# Designing a nanobody against ArsR1

The target is the arsenic resistance transcriptional regulator ArsR1 from Rhodospirillales, possibly one domain of it.

Target sequence: MIDADTLIQVLGDPTRLRALVLLTEEGTLCVCELTAALDVSQPKMSRHLAAMRALDVVEDWRVANRVFYRLNPGLPVWARRVINHLSDSVIAGHEFKQIGERLKDMPNRPQQRADFNSAEGDRKVGDPVSPEHA

Starting nanobody, numbered sequentially along the chain: EVQLAESGGGLVEPGGSLRLSCAASGRINLLVIMGWGRQAPGKQRELVATITIGGRKEYVDSVKGRFTISRDNAKNTVYLQMNSLKPEDTAVYYCNAVELLPDWDLEESWGQGTQVTVSS

Here is the predicted structure of the unmutated complex.
Amino acid sequence: MIDADTLIQVLGDPTRLRALVLLTEEGTLCVCELTAALDVSQPKMSRHLAAMRALDVVEDWRVANRVFYRLNPGLPVWARRVINHLSDSVIAGHEFKQIGERLKDMPNRPQQRADFNSAEGDRKVGDPVSPEHA
Amino acid sequence: EVQLAESGGGLVEPGGSLRLSCAASGRINLLVIMGWGRQAPGKQRELVATITIGGRKEYVDSVKGRFTISRDNAKNTVYLQMNSLKPEDTAVYYCNAVELLPDWDLEESWGQGTQVTVSS
């Protein structure tokens, strides 16, 4: 579904690249975890996540008052492989060690986490222009 | 700017069907989401169905199983097949589109609306 030109545009931003790498390494993360690890503002992170969700690169799941994200498991194999190969370079870098430290040291990490295979959360028809707390 | 043109509204009996169409035109970068909202008299407009460029569909509960959204990406056109219509579905239906701009902001646009009236 996603084509190569679109994936290249997604990966061409440092924040989006590192967010996708971090999701690959961690599986599922909320907006708060992504902002803390990547040291970016929540409005900017939320805008990136909304665009990537609209392109079906990530998917979201709501639990209580938090939104969790993961790589879309429906991504074609070639796209997953591109992301995985780029991840090898990114995780070897010094900056990614700092990203990992910020995530590990994050205060108030959510204890109730998304299980995309359970009934505890839901998906909704969202407002893609205003990805508020959701 | 994206321009949205709806068609297909009308008057129909309860239990009937209508098919709405909306074509996007103008200077378009990438329509990542298209959809339909509706506004009943005295109420706020609400999204009822959306479909992503990748084909992922979402519906509000009140229309699930009765409405089907689809899109033709080559024509930048979205459709809403409305079956088993109820008087509660009476509203102005608006086409909705979300454009991904070159700077990676999302820009939402709405059409002028088409009236759907369900009455006996």
């Amino acid at each position: 579904m996603i084509d190569a030109d679109t994936l290249i545009q997604v990966l061409g931003d440092p924040t989006r690249l590192r967010a996708l790498v971090l999701l690959t390494e961690e599986g599922t993360l909320c907006v708060c975890e992504l902002t803390a690890a990547l040291d970016v503002s929540q409005p900017k992170m939320s805008r990136h996540l909304a665009a990537m969700r609209a392109l079906d690169v990530v998917e979201d799941w709501r639990v209580a008052n938090r939104v969790f994200y993961r790589l879309n498991p429906g991504l074609p194999v070639w796209a997953r492989r591109v992301i995985n190969h780029l991840s090898d370079s990114v995780i070897a870098g010094h900056e990614f060690k700092q990203i990992g430290e910020r995530l590990k040291d994050m205060p108030n990490r959510p204890q109730q986490r998304a299980d995309f295979n359970s009934a505890e959360g839901d998906r909704k028809v969202g407002d893609p222009v205003s990805p508020e707390h959701a | 700017e994206v321009q949205l043109a709806e068609s297909g509204g009308g008057l129909v009996e309860p239990g009937g069907s209508l098919r709405l169409s909306c074509a996007a035109s103008g200077r378009i970068n990438l329509l990542v989401i298209m959809g339909w909202g509706r506004q009943a008299p005295g109420k706020q407009r609400e999204l009822v169905a959306t479909i992503t460029i990748g084909g992922r569909k979402e519906y509000v509960d009140s229309v699930k199983g009765r409405f089907t959204i689809s899109r033709d990406n080559a024509k930048n056109t979205v459709y809403l097949q409305m079956n088993s219509l109820k008087p509660e579905d009476t509203a102005v239906y608006y086409c909705n589109a979300v454009e991904l701009l070159p700077d990676w902001d999302l820009e939402e646009s709405w059409g002028q609306g088409t009236q759907v009236t369900v009455s006996s």

Every structure and binding effect described here is computed, with none measured in an experiment.

1. What does aspartate in place of the binder's Glu58 do in CDR2? Prediction: the design scores level with the starting nanobody, which remains the current lead. Glutamate forms a salt bridge with target Arg53, while the shorter aspartate only grazes target Arg123 and Val125. That bridge therefore seems dispensable.

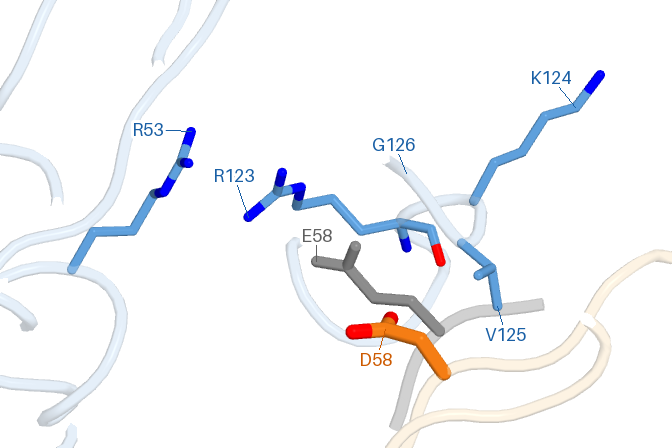
Aspartate in place of binder Glu58 near target Arg53, Arg123 and Val125, with the old side chain gray, the new one orange and target residues blue. Dashes in these pictures mark polar contacts in a single prediction; some don't hold up in repeat predictions, and the text doesn't count them.

2. How does CDR3 take asparagine in place of Asp105 and phenylalanine in place of Leu106? Prediction: the pair scores below the current lead and is dropped. Asp105 only brushes target Arg47, whereas Leu106 rests against the helical target residues Ala50 and Ala51. A ring may fit that surface poorly, but the mutant has no reliable pose to confirm it.

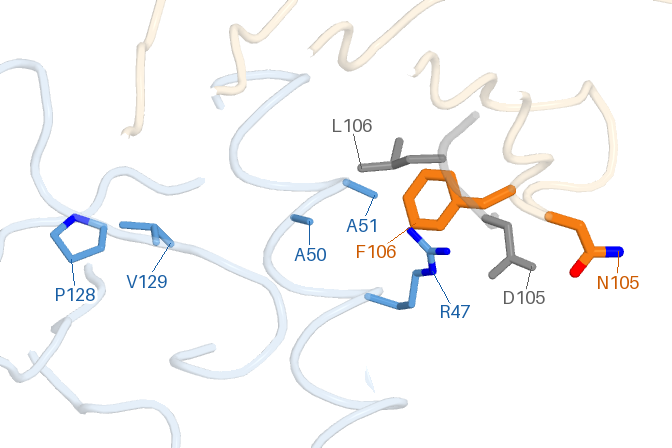
Asparagine at binder position 105 and phenylalanine at 106, with target Arg47, Ala50 and Ala51.

3. What about aspartate in place of Gly54 and alanine in place of Gly55, both in CDR2? Prediction: this design falls far below the current lead. Both glycines lightly touch target Asp56, and Gly54 also grazes target Met1. The mutant's placement is uncertain, so repulsion between the aspartates and a less flexible loop are only possible explanations.

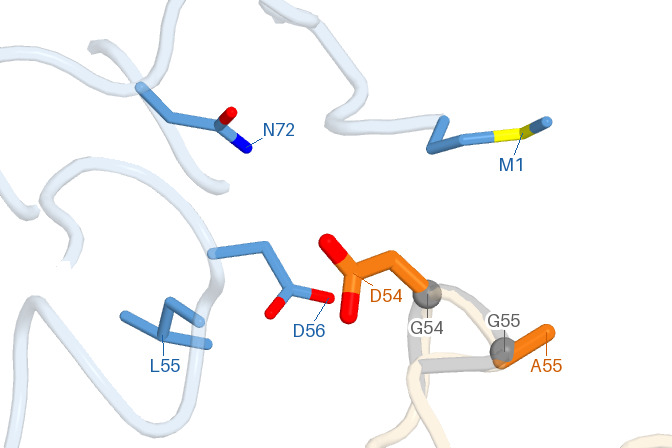
Aspartate at binder position 54 and alanine at 55, laid onto the earlier design's pose near target Met1, Leu55 and Asp56.

4. What follows from arginine in place of both Trp104 and Glu108 in CDR3? Prediction: the score lands far below the current lead's, with no dependable pose. Trp104 lies against target Gln9, Val10, Arg16, Ala51 and Leu55, while Glu108 has no lasting contact. Putting a positive charge on that partly hydrophobic patch, beside a target arginine, is a plausible cause, though neither mutation is tested alone.

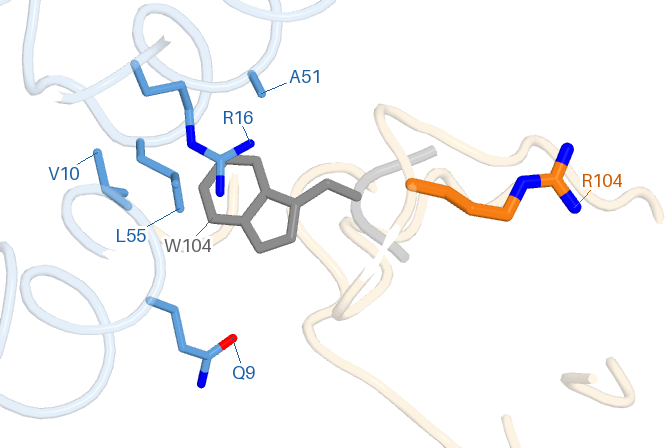
Arginine in place of binder Trp104, with target Gln9, Val10, Arg16, Ala51 and Leu55.

5. How does CDR2 respond to isoleucine in place of Thr50 and arginine in place of Gly54? Prediction: far below the current lead is where this design scores. The original residues make only glancing contacts, Thr50 with target Val125 and Gly54 with target Met1 and Asp56. Arginine might have paired with that aspartate, but no convincing pose emerges, and the contacts leave the drop unexplained.

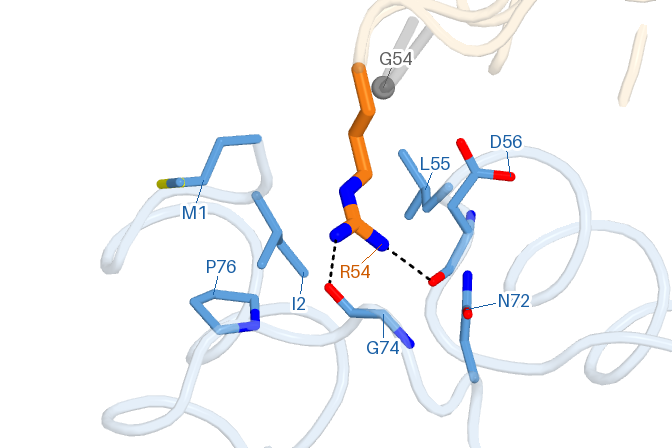
Arginine in place of binder Gly54, with target Met1, Ile2, Leu55 and Asp56.

6. What does leucine in place of Asp105 do in CDR3? Prediction: it scores about even with the current lead and is not kept. Leucine settles against target Arg47, which aspartate hardly reaches. Binder Val60 also gains contact with target Val125, and binder Val98 with target Val129. Arginine's hydrocarbon stem can accommodate a nonpolar neighbor, but the added contacts bring no clear benefit.

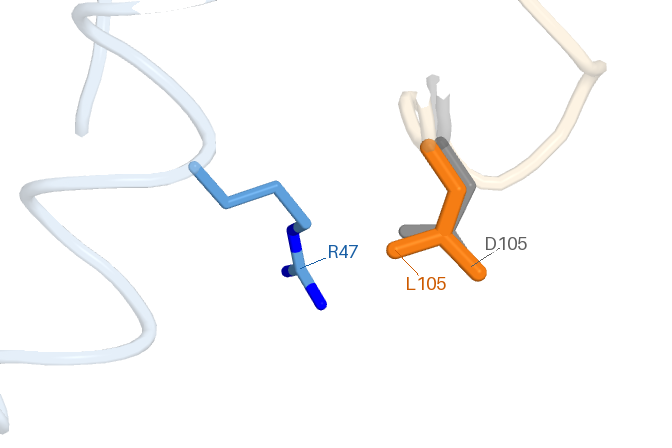
Leucine in place of binder Asp105, beside target Arg47.

7. What happens with phenylalanine in place of Tyr59 in CDR2 and tryptophan in place of Val98 in CDR3? Prediction: the design scores on a par with the current lead, which stays. With or without its hydroxyl, the ring at 59 just skims target Val125. Tryptophan leans on target Pro128 as valine does, suggesting that position 98 has room for bulk without needing it.

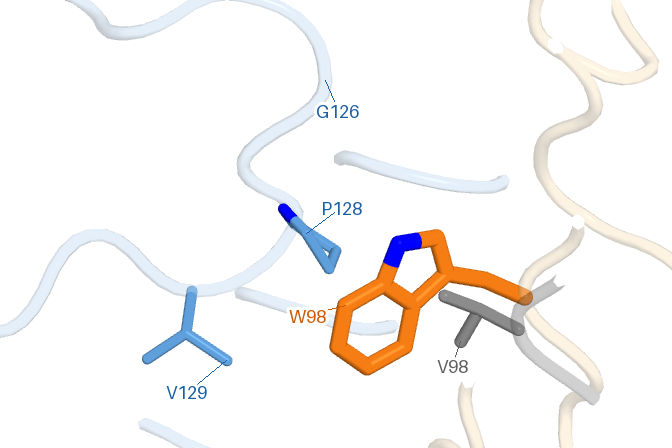
Tryptophan in place of binder Val98, with target Gly126, Pro128 and Val129.

8. And threonine in place of Val98 with tryptophan in place of Leu106, both in CDR3? Prediction: together they score far below the current lead. Val98 sits against target Pro128 and Leu106 against target Ala50 and Ala51, but the mutant cannot be placed reliably. As in design 2, an aromatic at 106 accompanies a drop, hinting that leucine's shape suits those alanines. The polar threonine could also contribute.

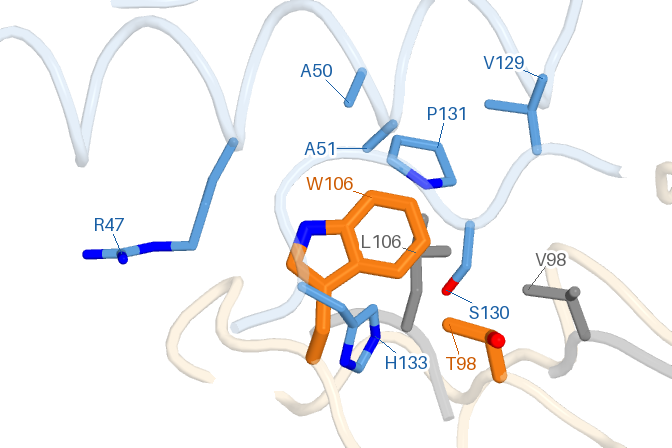
Threonine at binder position 98 and tryptophan at 106, with target Ala50, Ala51 and Val129.

9. What comes of histidine in place of Arg56 in CDR2 and tyrosine in place of Leu100 in CDR3? Prediction: the result scores far below the current lead and lacks a trustworthy pose. Binder Arg56 forms a salt bridge with target Asp56 and a hydrogen bond to the backbone of target Arg53, despite nearby positive charges on target Arg53 and Arg123. Shorter, mostly neutral histidine probably cannot reproduce this. Tyrosine may also disturb the contact Leu100 makes with target Leu55.

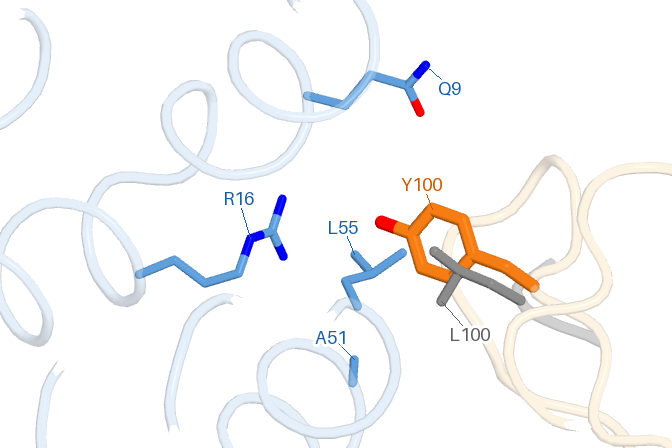
Tyrosine in place of binder Leu100, laid onto the earlier design's pose near target Gln9, Arg16, Ala51 and Leu55.

10. What happens with tyrosine in place of Gly54 in CDR2 and alanine in place of Val98 in CDR3? Prediction: this design scores above the current lead and replaces it, carrying both mutations forward. Where glycine hardly touches the target, tyrosine lies against target Met1, Ile2, Leu55 and Asp56, a largely hydrophobic surface well suited to a ring. Alanine keeps the contact with target Pro128. The new packing is an appealing explanation, but the two effects are not separated.

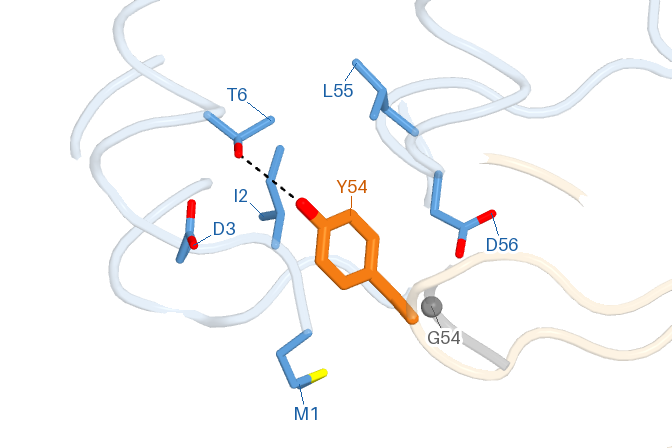
Tyrosine in place of binder Gly54, with target Met1, Ile2, Leu55 and Asp56.

11. How about tyrosine in place of Glu58 in CDR2 and methionine in place of Leu100 in CDR3? Prediction: the pair scores far below the current lead. In that lead, Glu58 only grazes target Arg123 and Val125, and Leu100 only grazes target Ala51 and Leu55. Such light contacts do not account for the fall, and the mutant gives no firm pose to inspect.

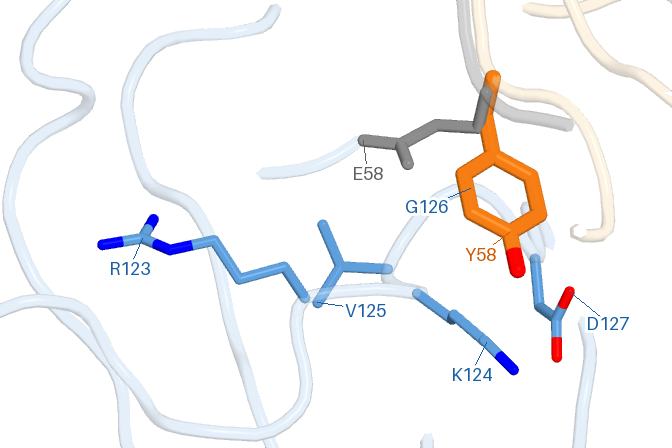
Tyrosine in place of binder Glu58, with target Arg123, Lys124 and Val125.

12. What do tryptophan in place of Asp105 and histidine in place of Glu107 do in CDR3? Prediction: the score is about level, and the current lead stands. Tryptophan rests on target Arg47, which aspartate merely brushes, while histidine gives up glutamate's faint contact with target Val129. As in design 6, covering Arg47 seems to add little.

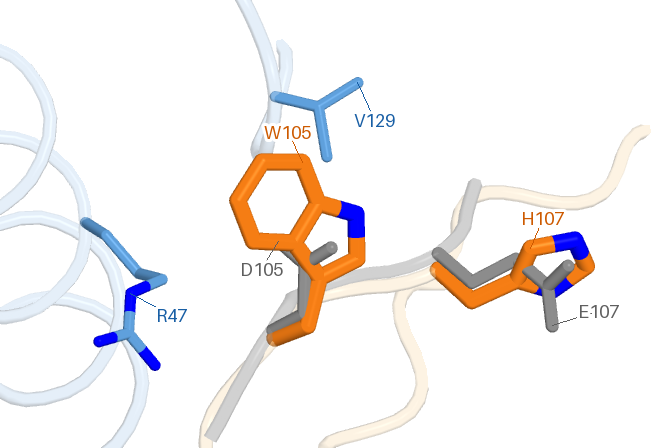
Tryptophan at binder position 105 and histidine at 107, with target Arg47 and Val129.

13. What about methionine in place of Arg56 in CDR2 and tyrosine in place of Glu107 in CDR3? Prediction: the design scores below the current lead and is set aside. In that lead, binder Arg56 forms salt bridges with target Asp56 and Glu59, though it also lies near target Arg123. Uncharged methionine only skims the aspartate. Position 107 grazes target Val129 either way, so the lost salt bridges are the likelier cause.

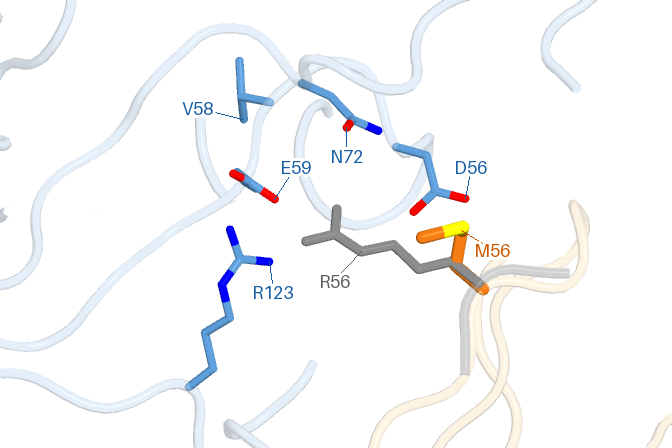
Methionine in place of binder Arg56, with target Asp56, Glu59 and Arg123.

14. What results from arginine in place of Ile33 in CDR1 and glycine in place of Leu100 in CDR3? Prediction: the mutant scores far below the current lead, with its position on the target unresolved. Ile33 nestles against target Ala54 and Pro128, nonpolar partners that offer nothing to balance a charge. Glycine removes the side chain that lightly touches target Ala51 and Leu55, and may loosen the loop. Either could be responsible.

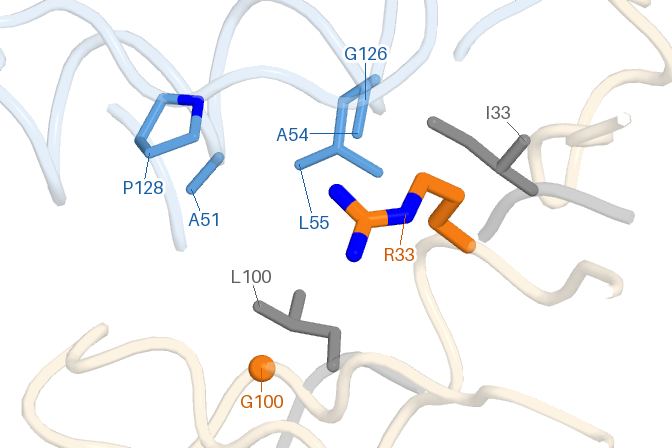
Arginine at binder position 33 and glycine at 100, with target Ala51, Ala54, Leu55 and Pro128.

15. What does asparagine in place of Thr52 do in CDR2? Prediction: it scores above the current lead and takes over. Threonine touches target Asp56 and hydrogen-bonds to it. Asparagine keeps a hydrogen bond to that aspartate and adds one to the backbone of target Ala54. This mutation stands alone, so the gain belongs to it, probably because its amide can reach both partners.

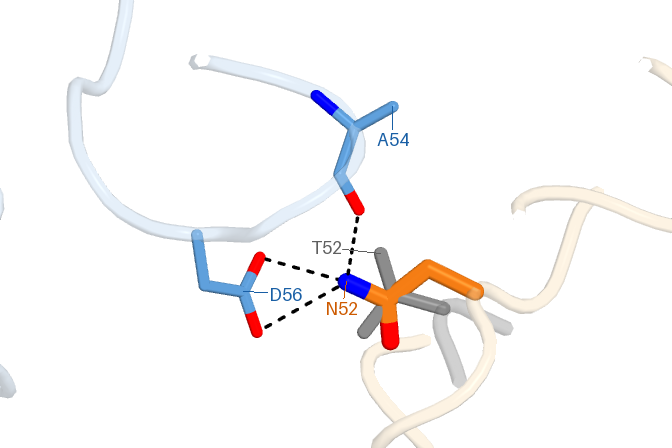
Asparagine in place of binder Thr52, with target Ala54 and Asp56.

16. How does CDR2 fare with arginine in place of Asn52 and leucine in place of Tyr54? Prediction: the score sits far below the current lead's. Arginine trades asparagine's hydrogen bonds for a salt bridge with target Asp56 and a bond to the backbone of target Arg53. It presses against target Arg53 and Ala54, bringing like charges together, while binder Arg56 loses its own bond to that backbone. Leucine keeps target Met1 and Ile2 but no longer covers target Leu55 and Asp56. Competing arginines and reduced packing may both outweigh the new salt bridge.

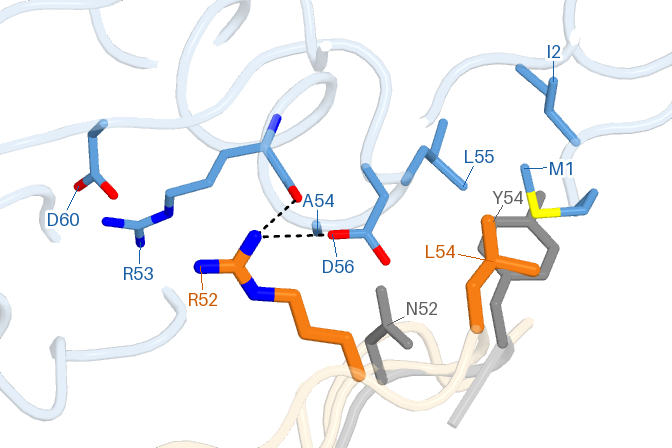
Arginine at binder position 52 and leucine at 54, with target Met1, Ile2, Arg53, Ala54, Leu55 and Asp56.

17. What happens with proline in place of Leu31 in CDR1 and phenylalanine in place of Trp104 in CDR3? Prediction: the design scores above the current lead, and both mutations are kept. Position 31 has no persistent target contact before or after, and phenylalanine meets the same target residues as tryptophan: Gln9, Val10, Arg16, Ala51 and Leu55. The contacts do not explain the gain. The smaller ring may fit more snugly, or proline may stiffen its loop.

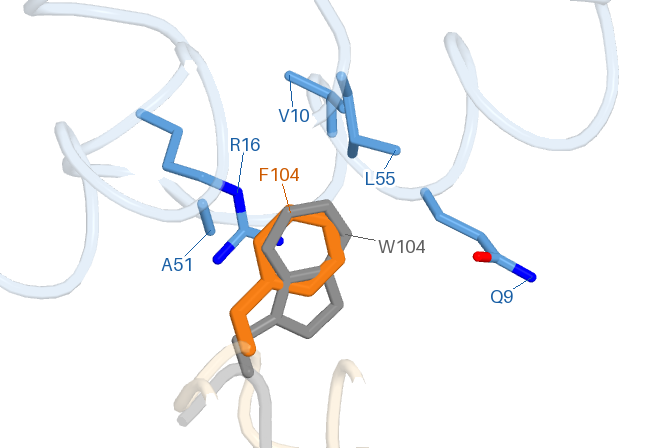
Phenylalanine in place of binder Trp104, with target Gln9, Val10, Arg16, Ala51 and Leu55.

Design 17 is the best overall, carrying Pro31, Asn52, Tyr54, Ala98 and Phe104. It scores far above the starting nanobody, and its predicted interface is moderately confident.

Final sequence: EVQLAESGGGLVEPGGSLRLSCAASGRINLPVIMGWGRQAPGKQRELVATINIYGRKEYVDSVKGRFTISRDNAKNTVYLQMNSLKPEDTAVYYCNAAELLPDFDLEESWGQGTQVTVSS

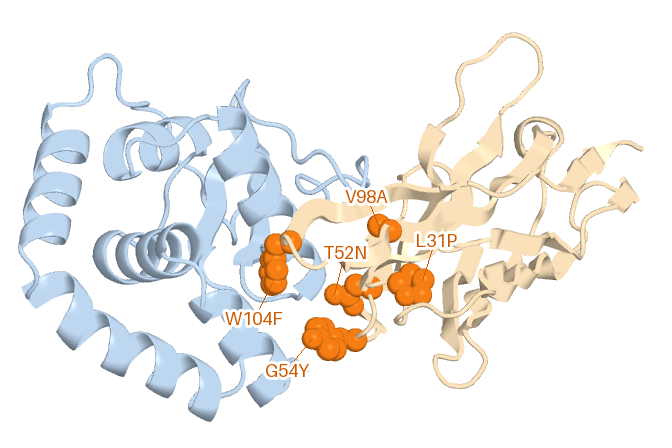
The whole final complex, with the target pale blue, the binder pale orange and side chains that differ from the start as orange spheres.

So what does ArsR1 want from a binder? The predictions favor a CDR2 gathered around target Asp56. That means asparagine at 52 to bond with the aspartate and the target's Ala54 backbone, arginine at 56 for a salt bridge, and tyrosine at 54 to cover target Met1, Ile2 and Leu55.

The rest of the modelled interface is mostly nonpolar packing. It favors an aromatic at 104, phenylalanine in the best design, against the patch around target Val10, Ala51 and Leu55. Leucines at 100 and 106 meet target Leu55 and the Ala50–Ala51 pair, and Ile33 meets target Ala54. At the target's C-terminal loop, binder Leu47 rests on Pro128, and binder Leu106 and Glu108 on Val129. Binder positions 98 and 105 look permissive, with little predicted reward for added bulk.

The predictions argue against charges at binder positions 33, 54 and 104, a second arginine at 52, aromatics at 106, and replacing Arg56 or Leu100. Each warning comes from designs with paired mutations, many without a reliable pose, so all remain tentative.